Client: My target is a protein disulfide-isomerase from Rhodopirellula: MAAMTVFIGLVSSTASAEMPIIGKVVSSLSASKVARPSATELVSADTPMWHDDFDSGWAAARRSGRPMLIFITSEDCRFCDAMKQNTFCDASIRSRLANGFVPIILRPDTNPNILARIPVTTYPTTLLAVPRGKVIAHRVGYQPPDRLHELLGLAPSSPN

My starting design is a 90-residue minibinder: MKKLSKEKRLKLLEEIDELFDELLEKFEDNDEIGKLLFFMDINLETYSEYLTEEDYKEMKYYFEKFVNSNDEPEDIIEFLERLREERKKQ

Structure prediction before any mutation:
């Protein structure tokens, strides 16, 4: 029953209810029907730019020196939907992510190779890692806004 | 096969965590090693309660070796991937 090489651990718990979804990448997020698309970087300042590709998020973190917040979600997951709607749509969370982190969203159907290497036992799972890849927090299950703020506060203020 | 006490497990985890820091610094320009260590870190966190003392000592031994040796990054990566594959079949 114990598989190895790999290490594993810990932590978890949470429960919750219904929810909608974060949705797509930034451009989709602002895919408003703005009369003039160019003026429409409507909400870029307080809208986090989610990477849906691990390697692109990794590269962005290396370039910016910002830590990565990695949200692992799946289809047909009520707690994932709750976290998307209640936590990632929270204005203070969005502002903090937009201004201090590289947010990455991973799903089994679109990120199978990466998720084959991460032992996800429960959806959702949230990871916080420094730009060089050290994991500094790992939370399993729904995280309401106050718990996510606590997790984000574990990130170091400087790049190393 | 004795299970580790919680105190001893946490001490070994702290020692391994320090070795992770040293490896990340030693290979700071190598994204492939960085990503590999990222995956290993999550796996260690997730399965720590199921690891024996021998497992922790083996991990510590290899990480100390990589910190202190002049092994090529590619050799380290290949070794870690092989170790992962062998243990996955357990």
């Amino acid at each position: 029953m114990a598989a190895m090489t790999v290490f594993i651990g810990l932590v978890s718990s949470t429960a919750s209810a219904e929810m909608p979804i974060i949705g797509k990448v930034v451009s989709s997020l602002s895919a408003s029907k703005v009369a003039r698309p160019s003026a429409t970087e409507l909400v870029s300042a307080d809208t986090p730019m989610w990477h849906d590709d691990f390697d692109s998020g990794w590269a962005a973190a290396r370039r910016s020196g910002r830590p990565m917040l990695i949200f692992i979600t799946s289809e047909d997951c009520r707690f994932c939907d709750a976290m998307k709607q209640n936590t990632f749509c929270d204005a203070s969370i969005r502002s903090r992510l937009a201004n201090g982190f590289v947010p990455i969203i991973l799903r089994p159907d679109t990120n199978p190779n990466i998720l084959a290497r991460i032992p996800v036992t429960t959806y959702p799972t949230t990871l916080l890692a420094v730009p060089r890849g050290k994991v500094i927090a790992h939370r399993v299950g729904y995280q309401p806004p106050d718990r996510l703020h606590e997790l984000l506060g574990l990130a170091p203020s400087s790049p190393n | 096969m004795k299970k580790l006490s919680k105190e001893k497990r946490l001490k070994l985890l702290e020692e391994i965590d320090e070795l992770f820091d040293e490896l990340l610094e030693k290979f700071e320009d190598n994204d492939e090693i960085g990503k590999l260590l990222f995956f290993m870190d999550i796996n260690l966190e997730t399965y720590s309660e199921y690891l024996t003392e021998e497992d922790y000592k083996e991990m510590k031994y290899y990480f100390e070796k990589f910190v202190n040796s002049n092994d090529e990054p590619e050799d380290i990566i290949e070794f870690l991937e092989r170790l992962r594959e062998e243990r996955k079949k357990q």

How does it sit?

Consultant: Every structure here, and every gain, loss or tie, is a computed estimate rather than a measurement. The binder's second helix lays F38, F39 and I42 against a hydrophobic patch including target F54, W58, I118 and V135. Around it, binder D31 and K35 form salt bridges with target R62 and D55, while the first helix reaches target K134.

Client: Determine whether binding rises after D17G, K35G and E81G. The original residues pair with target K134, D55 and R117, respectively.

Consultant: No, predicted binding falls sharply, and no reliable pose emerges. Glycine removes all three charges and may also loosen the helices.

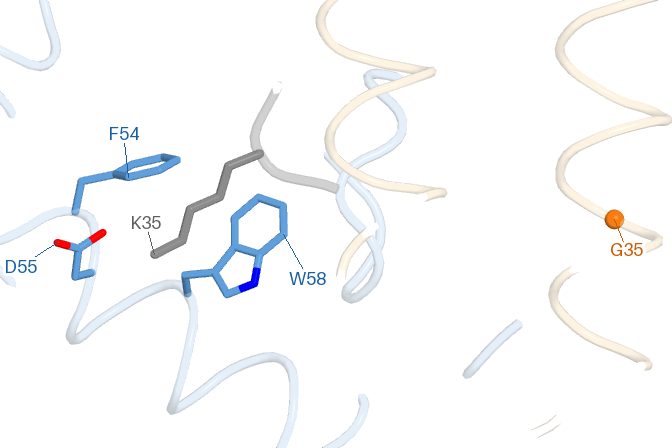
K35G on the earlier pose, with the old side chain gray, the replacement orange, and target F54, D55 and W58 blue. Only one of the repeated predictions is pictured each time, with dashes for its possible hydrogen bonds; the description keeps to bonds found in a majority of the models.

Client: What is the expected effect of K35G, F38Y and E45K? Binder K35 and F38 both touch target F54 and W58; E45 meets target H138.

Consultant: Expect much weaker binding, with no dependable placement. Tyrosine's hydroxyl may suit the hydrophobic patch poorly, but its effect isn't isolated.

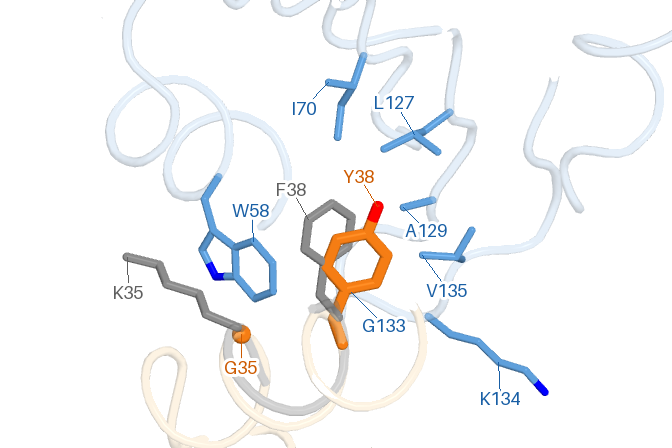
F38Y and K35G on the earlier pose, near target W58, I70 and V135.

Client: Would E28K and K35V strengthen the grip? E28 has a backbone hydrogen bond to target R62; K35 lies across target F54 and W58, reaching D55.

Consultant: No, the modelled grip weakens. The backbone bond and aromatic packing survive, but valine cannot pair with target D55, suggesting that lysine's charge matters.

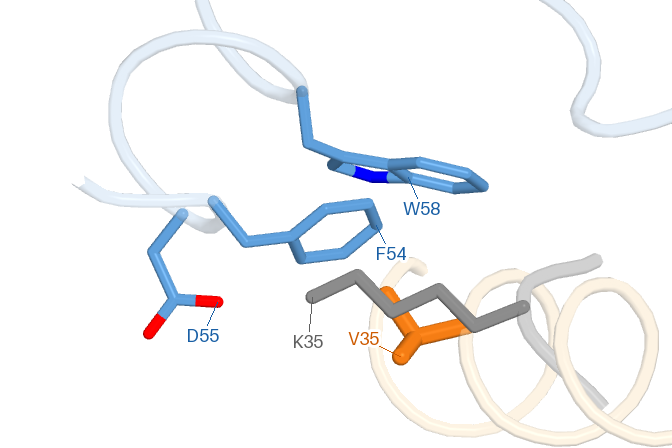
K35V beside target F54, D55 and W58.

Client: Does binding rise with E25D and K35G? E25 grazes target R132, and K35 has those same three partners.

Consultant: No, predicted binding drops steeply, leaving no trustworthy pose. Losing lysine's packing and charge seems the likelier cause.

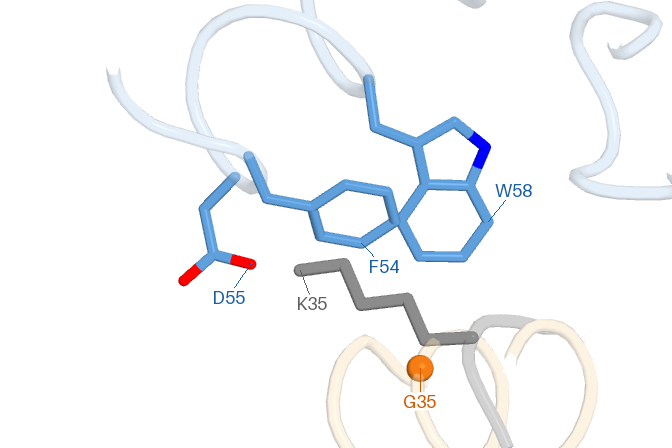
K35G with target F54, D55 and W58.

Client: What should I expect from Y47I and R87D, where the old residues touch target P119 and T5?

Consultant: Expect diminished binding. Binder I47 moves to target L10 and D87 has no stable partner; either lost contact could matter.

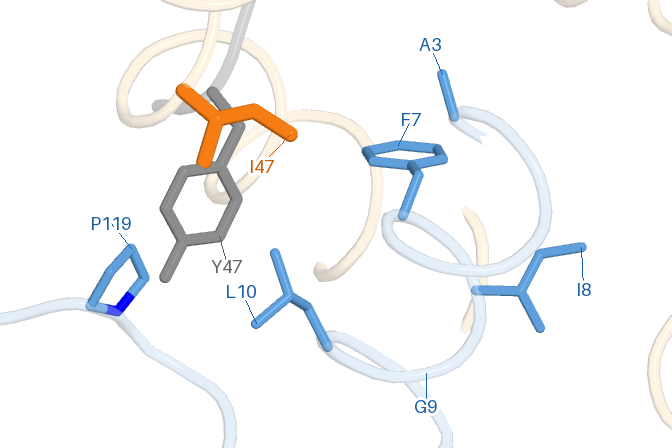
Y47I near target F7, L10 and P119.

Client: Would E28A, E45W, Y47F and L80R tighten the hold? The first three positions contact target R62, H138 and P119; L80 has no regular partner.

Consultant: No, the predicted hold stays roughly level. Binder W45 spreads along target V135 to H138, but binder I42 loses packing and D31 a hydrogen bond, perhaps cancelling the gain.

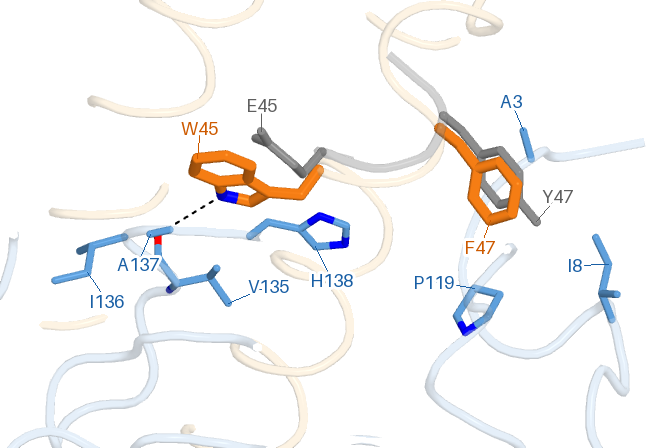
E45W and Y47F near target P119, V135 and H138.

Client: Determine whether binding rises after E45R and E81M, at contacts with target H138 and R117.

Consultant: No, computed binding stays flat. R45 hydrogen-bonds to target V135's backbone, and M81 trades a salt bridge for packing against target A15, apparently an even exchange. The starting design remains the running best.

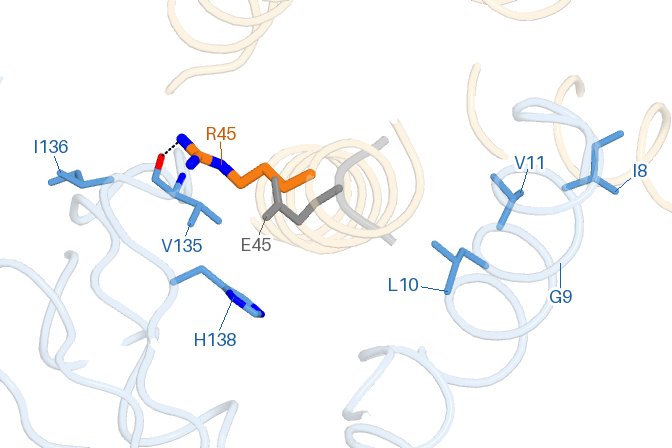
E45R near target V135, I136 and H138.

Client: What is the expected effect of S5T, I42V and E64D? Only I42 steadily touches the target, at I118, P119 and V135.

Consultant: This candidate is expected to enhance binding and becomes the running best. In a different pose, V42 rests against target I118 and L127, while D64, on the third helix, pairs with target K134. These two shorter side chains may permit a better seating.

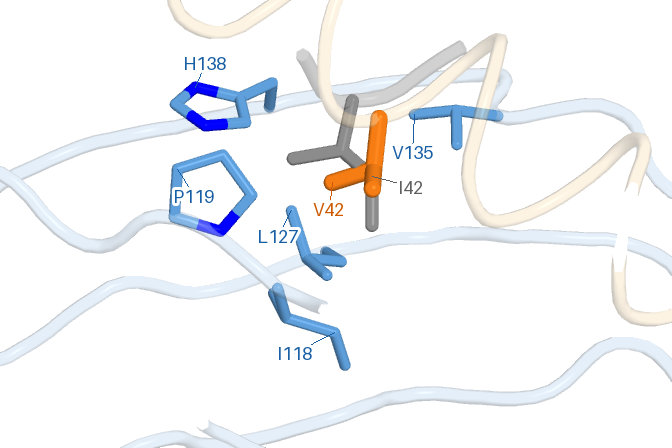
I42V among target I118, P119, L127 and V135.

Client: Would F27Y, D41N and D64E strengthen that grip? F27 has no lasting contact, D41 bonds to target V135's backbone, and D64 pairs with target K134.

Consultant: No, the predicted grip weakens. N41 keeps its contacts, but target K134 leaves binder position 64 for the first helix, and binder E22 loses a salt bridge to target R117. Glutamate's extra length at 64 may fit this seating poorly.

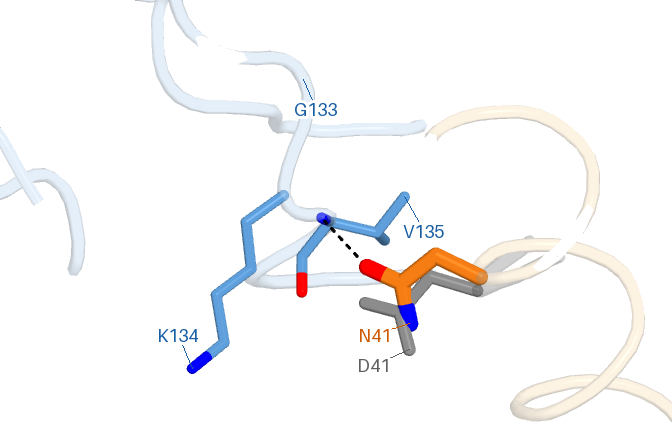
D41N beside target G133, K134 and V135.

Client: Does binding rise after D31N, K35E and D64F? These positions form salt bridges with target R62, D55 and K134.

Consultant: No, modelled binding falls greatly. All three bridges go, although N31 hydrogen-bonds to target W58 and R62. Binder E35 now faces target D55, probably adding repulsion.

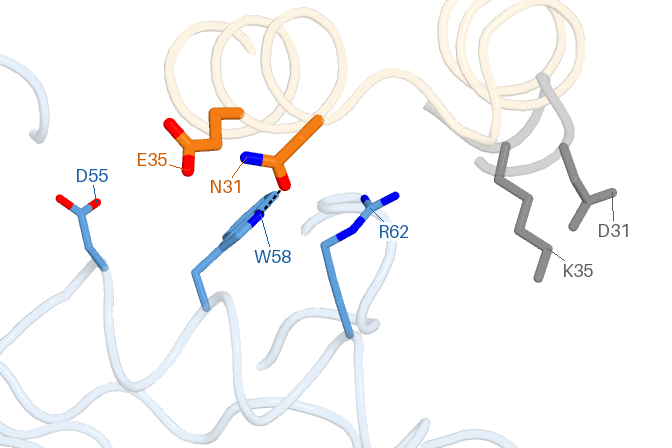
K35E and D31N near target D55, W58 and R62, with the old binder on the new pose.

Client: What should D31E, F39W and D41Y do? D31 holds target W58 and R62, F39 nestles among target F54, I114, R117 and I118, and D41 bonds to target V135.

Consultant: They are expected to diminish binding severely. E31 and Y41 retain packing but no polar bonds, while W39 reaches target L106. Three larger side chains may crowd the helix out of position.

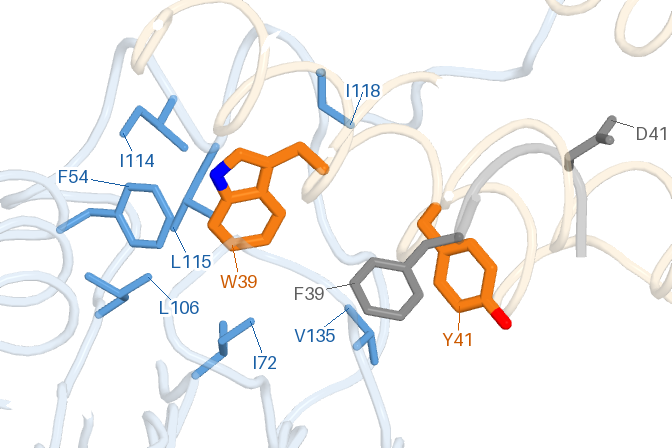
F39W and D41Y near target F54, L106, I118 and V135, with the old binder on the new pose.

Client: Would G34S and D41G strengthen the grip? G34 skims target W58 and P131 to G133; D41 holds target V135.

Consultant: No, the computed grip weakens. S34 settles against target W58, but G41 loses contact and the pose shifts, parting binder F38 from target I118. With nothing replacing the bond to V135, the losses may outweigh the gain.

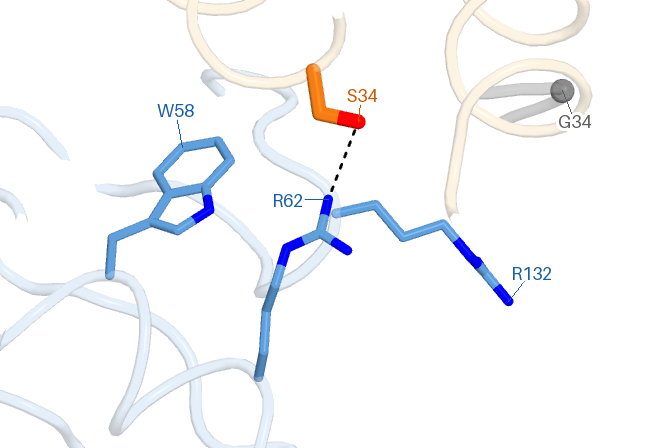
G34S near target W58, R62 and R132, with the old binder on the new pose.

Client: Determine whether binding rises after L10K, N30L and Y50R. N30 brushes target R62, and the others have no steady partners.

Consultant: No, predicted binding plunges, and no credible pose remains. The interface contacts don't explain this.

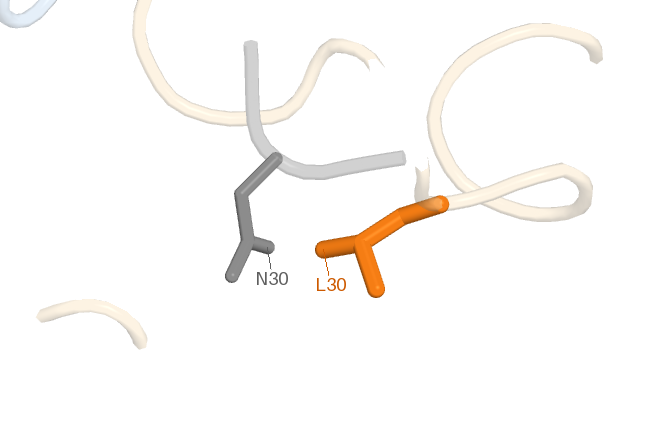
N30L on the earlier pose, with no target residue close enough to draw.

Client: What is the expected effect of G34S and N43I? G34 lies lightly against target W58 and the P131 to G133 loop; N43 touches target P119.

Consultant: Expect enhanced binding, making this the running best. I43 stays on target P119, and S34 meets target W58 while hydrogen-bonding to target R62 and the R132 backbone. Serine lacks those bonds in the earlier candidate with D41G, so its benefit probably depends on how the helix sits.

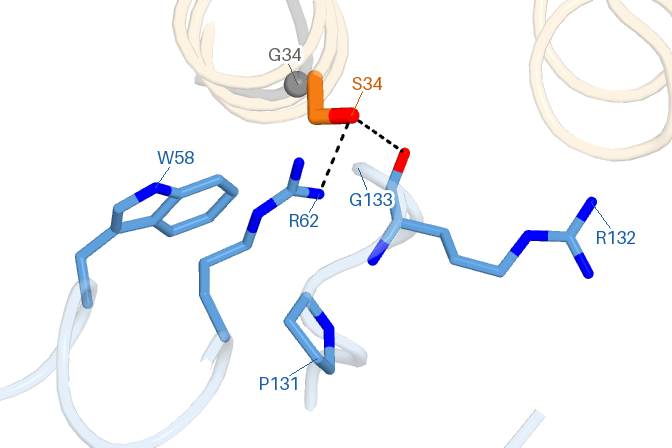
G34S among target W58, R62 and R132.

Client: Would N30Q, K35W, D64E and V67W tighten the hold? N30 grazes target R62, K35 and D64 pair with target D55 and K134, and V67 contacts target R132.

Consultant: No, the modelled hold is far weaker. W35 keeps the aromatic contacts and W67 meets target K134, but both salt bridges disappear, as does S34's bond to target R62. Added bulk seems a poor substitute for those pairings.

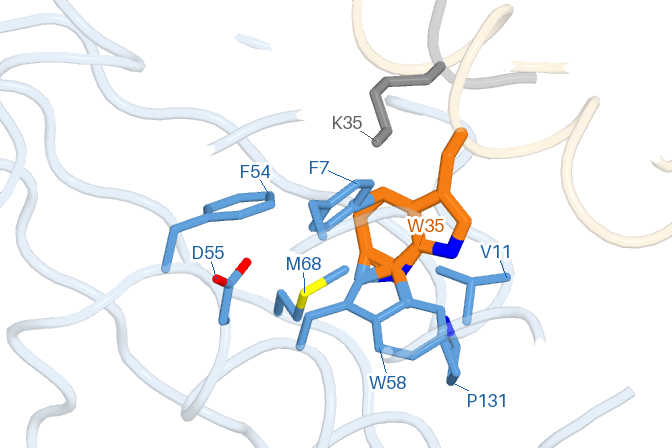
K35W near target F54, D55 and W58.

Client: Does binding rise with L19F and E45A? L19 just reaches target R117, and E45 leans on target H138.

Consultant: No, predicted binding falls heavily. A45 still touches target H138, while F19 has no stable partner. The pose moves, separating binder E22 from target R117 and binder S34 from target R62, so the harm may be indirect.

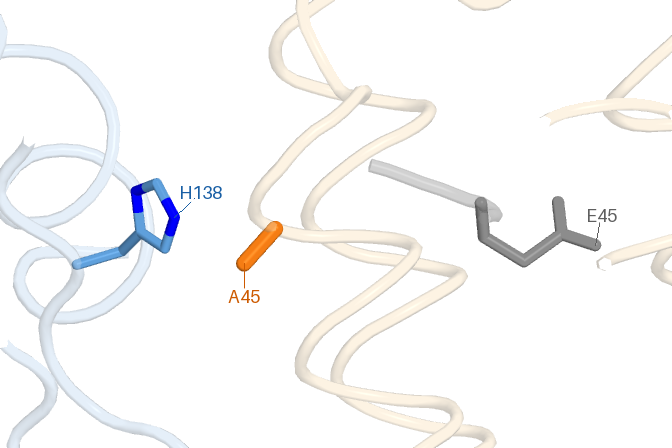
E45A beside target H138, with the old binder on the new pose.

Client: What should I expect from I16L, I33V, D41G and N68D? The first two lack regular contacts, D41 bonds to target V135's backbone, and N68 skims target R132.

Consultant: Expect stronger binding; this candidate becomes the running best. D68 takes over D64's salt bridge to target K134. G41 hardly reaches target V135, but binder K60 now bonds to that backbone, which may explain why glycine is tolerated here.

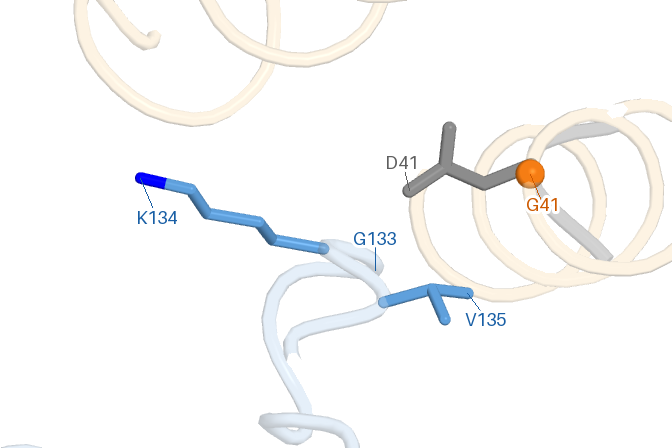
D41G beside target G133, K134 and V135.

Client: Would E22S, D31S, L37R and D64E strengthen the grip? E22 and D31 pair with target R117 and R62, L37 brushes target G133, and D64 rests on target K134.

Consultant: No, the predicted grip weakens greatly, in a different pose. Both salt bridges vanish, E64 loses contact, and R37 sits near target R132. Removing acids and adding a positive charge probably suits this basic rim badly.

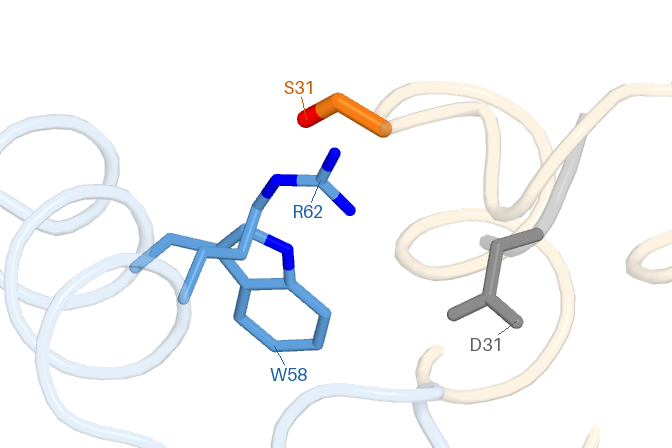
D31S near target W58 and R62, with the old binder on the new pose.

Client: Which design comes out best overall?

Consultant: The one carrying S5T, I16L, I33V, G34S, D41G, I42V, N43I, E64D and N68D. It is predicted to bind far better than the start, with a confidently modelled interface: MKKLTKEKRLKLLEELDELFDELLEKFEDNDEVSKLLFFMGVILETYSEYLTEEDYKEMKYYFDKFVDSNDEPEDIIEFLERLREERKKQ

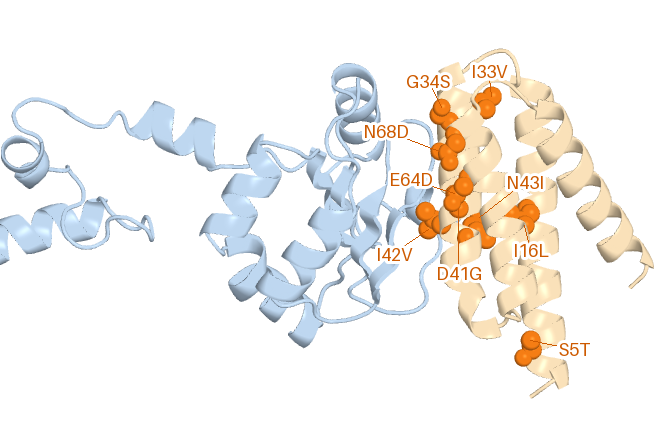
The whole final complex, with the target pale blue, the binder pale orange, and side chains differing from the start as orange spheres.

Client: So what does this target want from a binder?

Consultant: The predictions favor a helix presenting F38, F39 and a compact V42 to the hydrophobic patch of target F54, W58, I118, L127 and V135. Beside that core, they favor lysine at 35, which both covers the aromatic rings and reaches target D55, and a small hydrogen-bonding serine at 34. The basic rim calls for acids: binder E22 for target R117, D31 for target R62, and aspartates at 64 and 68 around target K134. Target V135's backbone has a hydrogen-bond partner in every running best, either binder D41 or K60.

The predictions disfavor replacing K35, returning to glutamate at 64, enlarging the core phenylalanines, and placing like charges beside target D55 or R132. Because the replacements all come in groups, each preference is an inference, with lysine at 35 the best supported.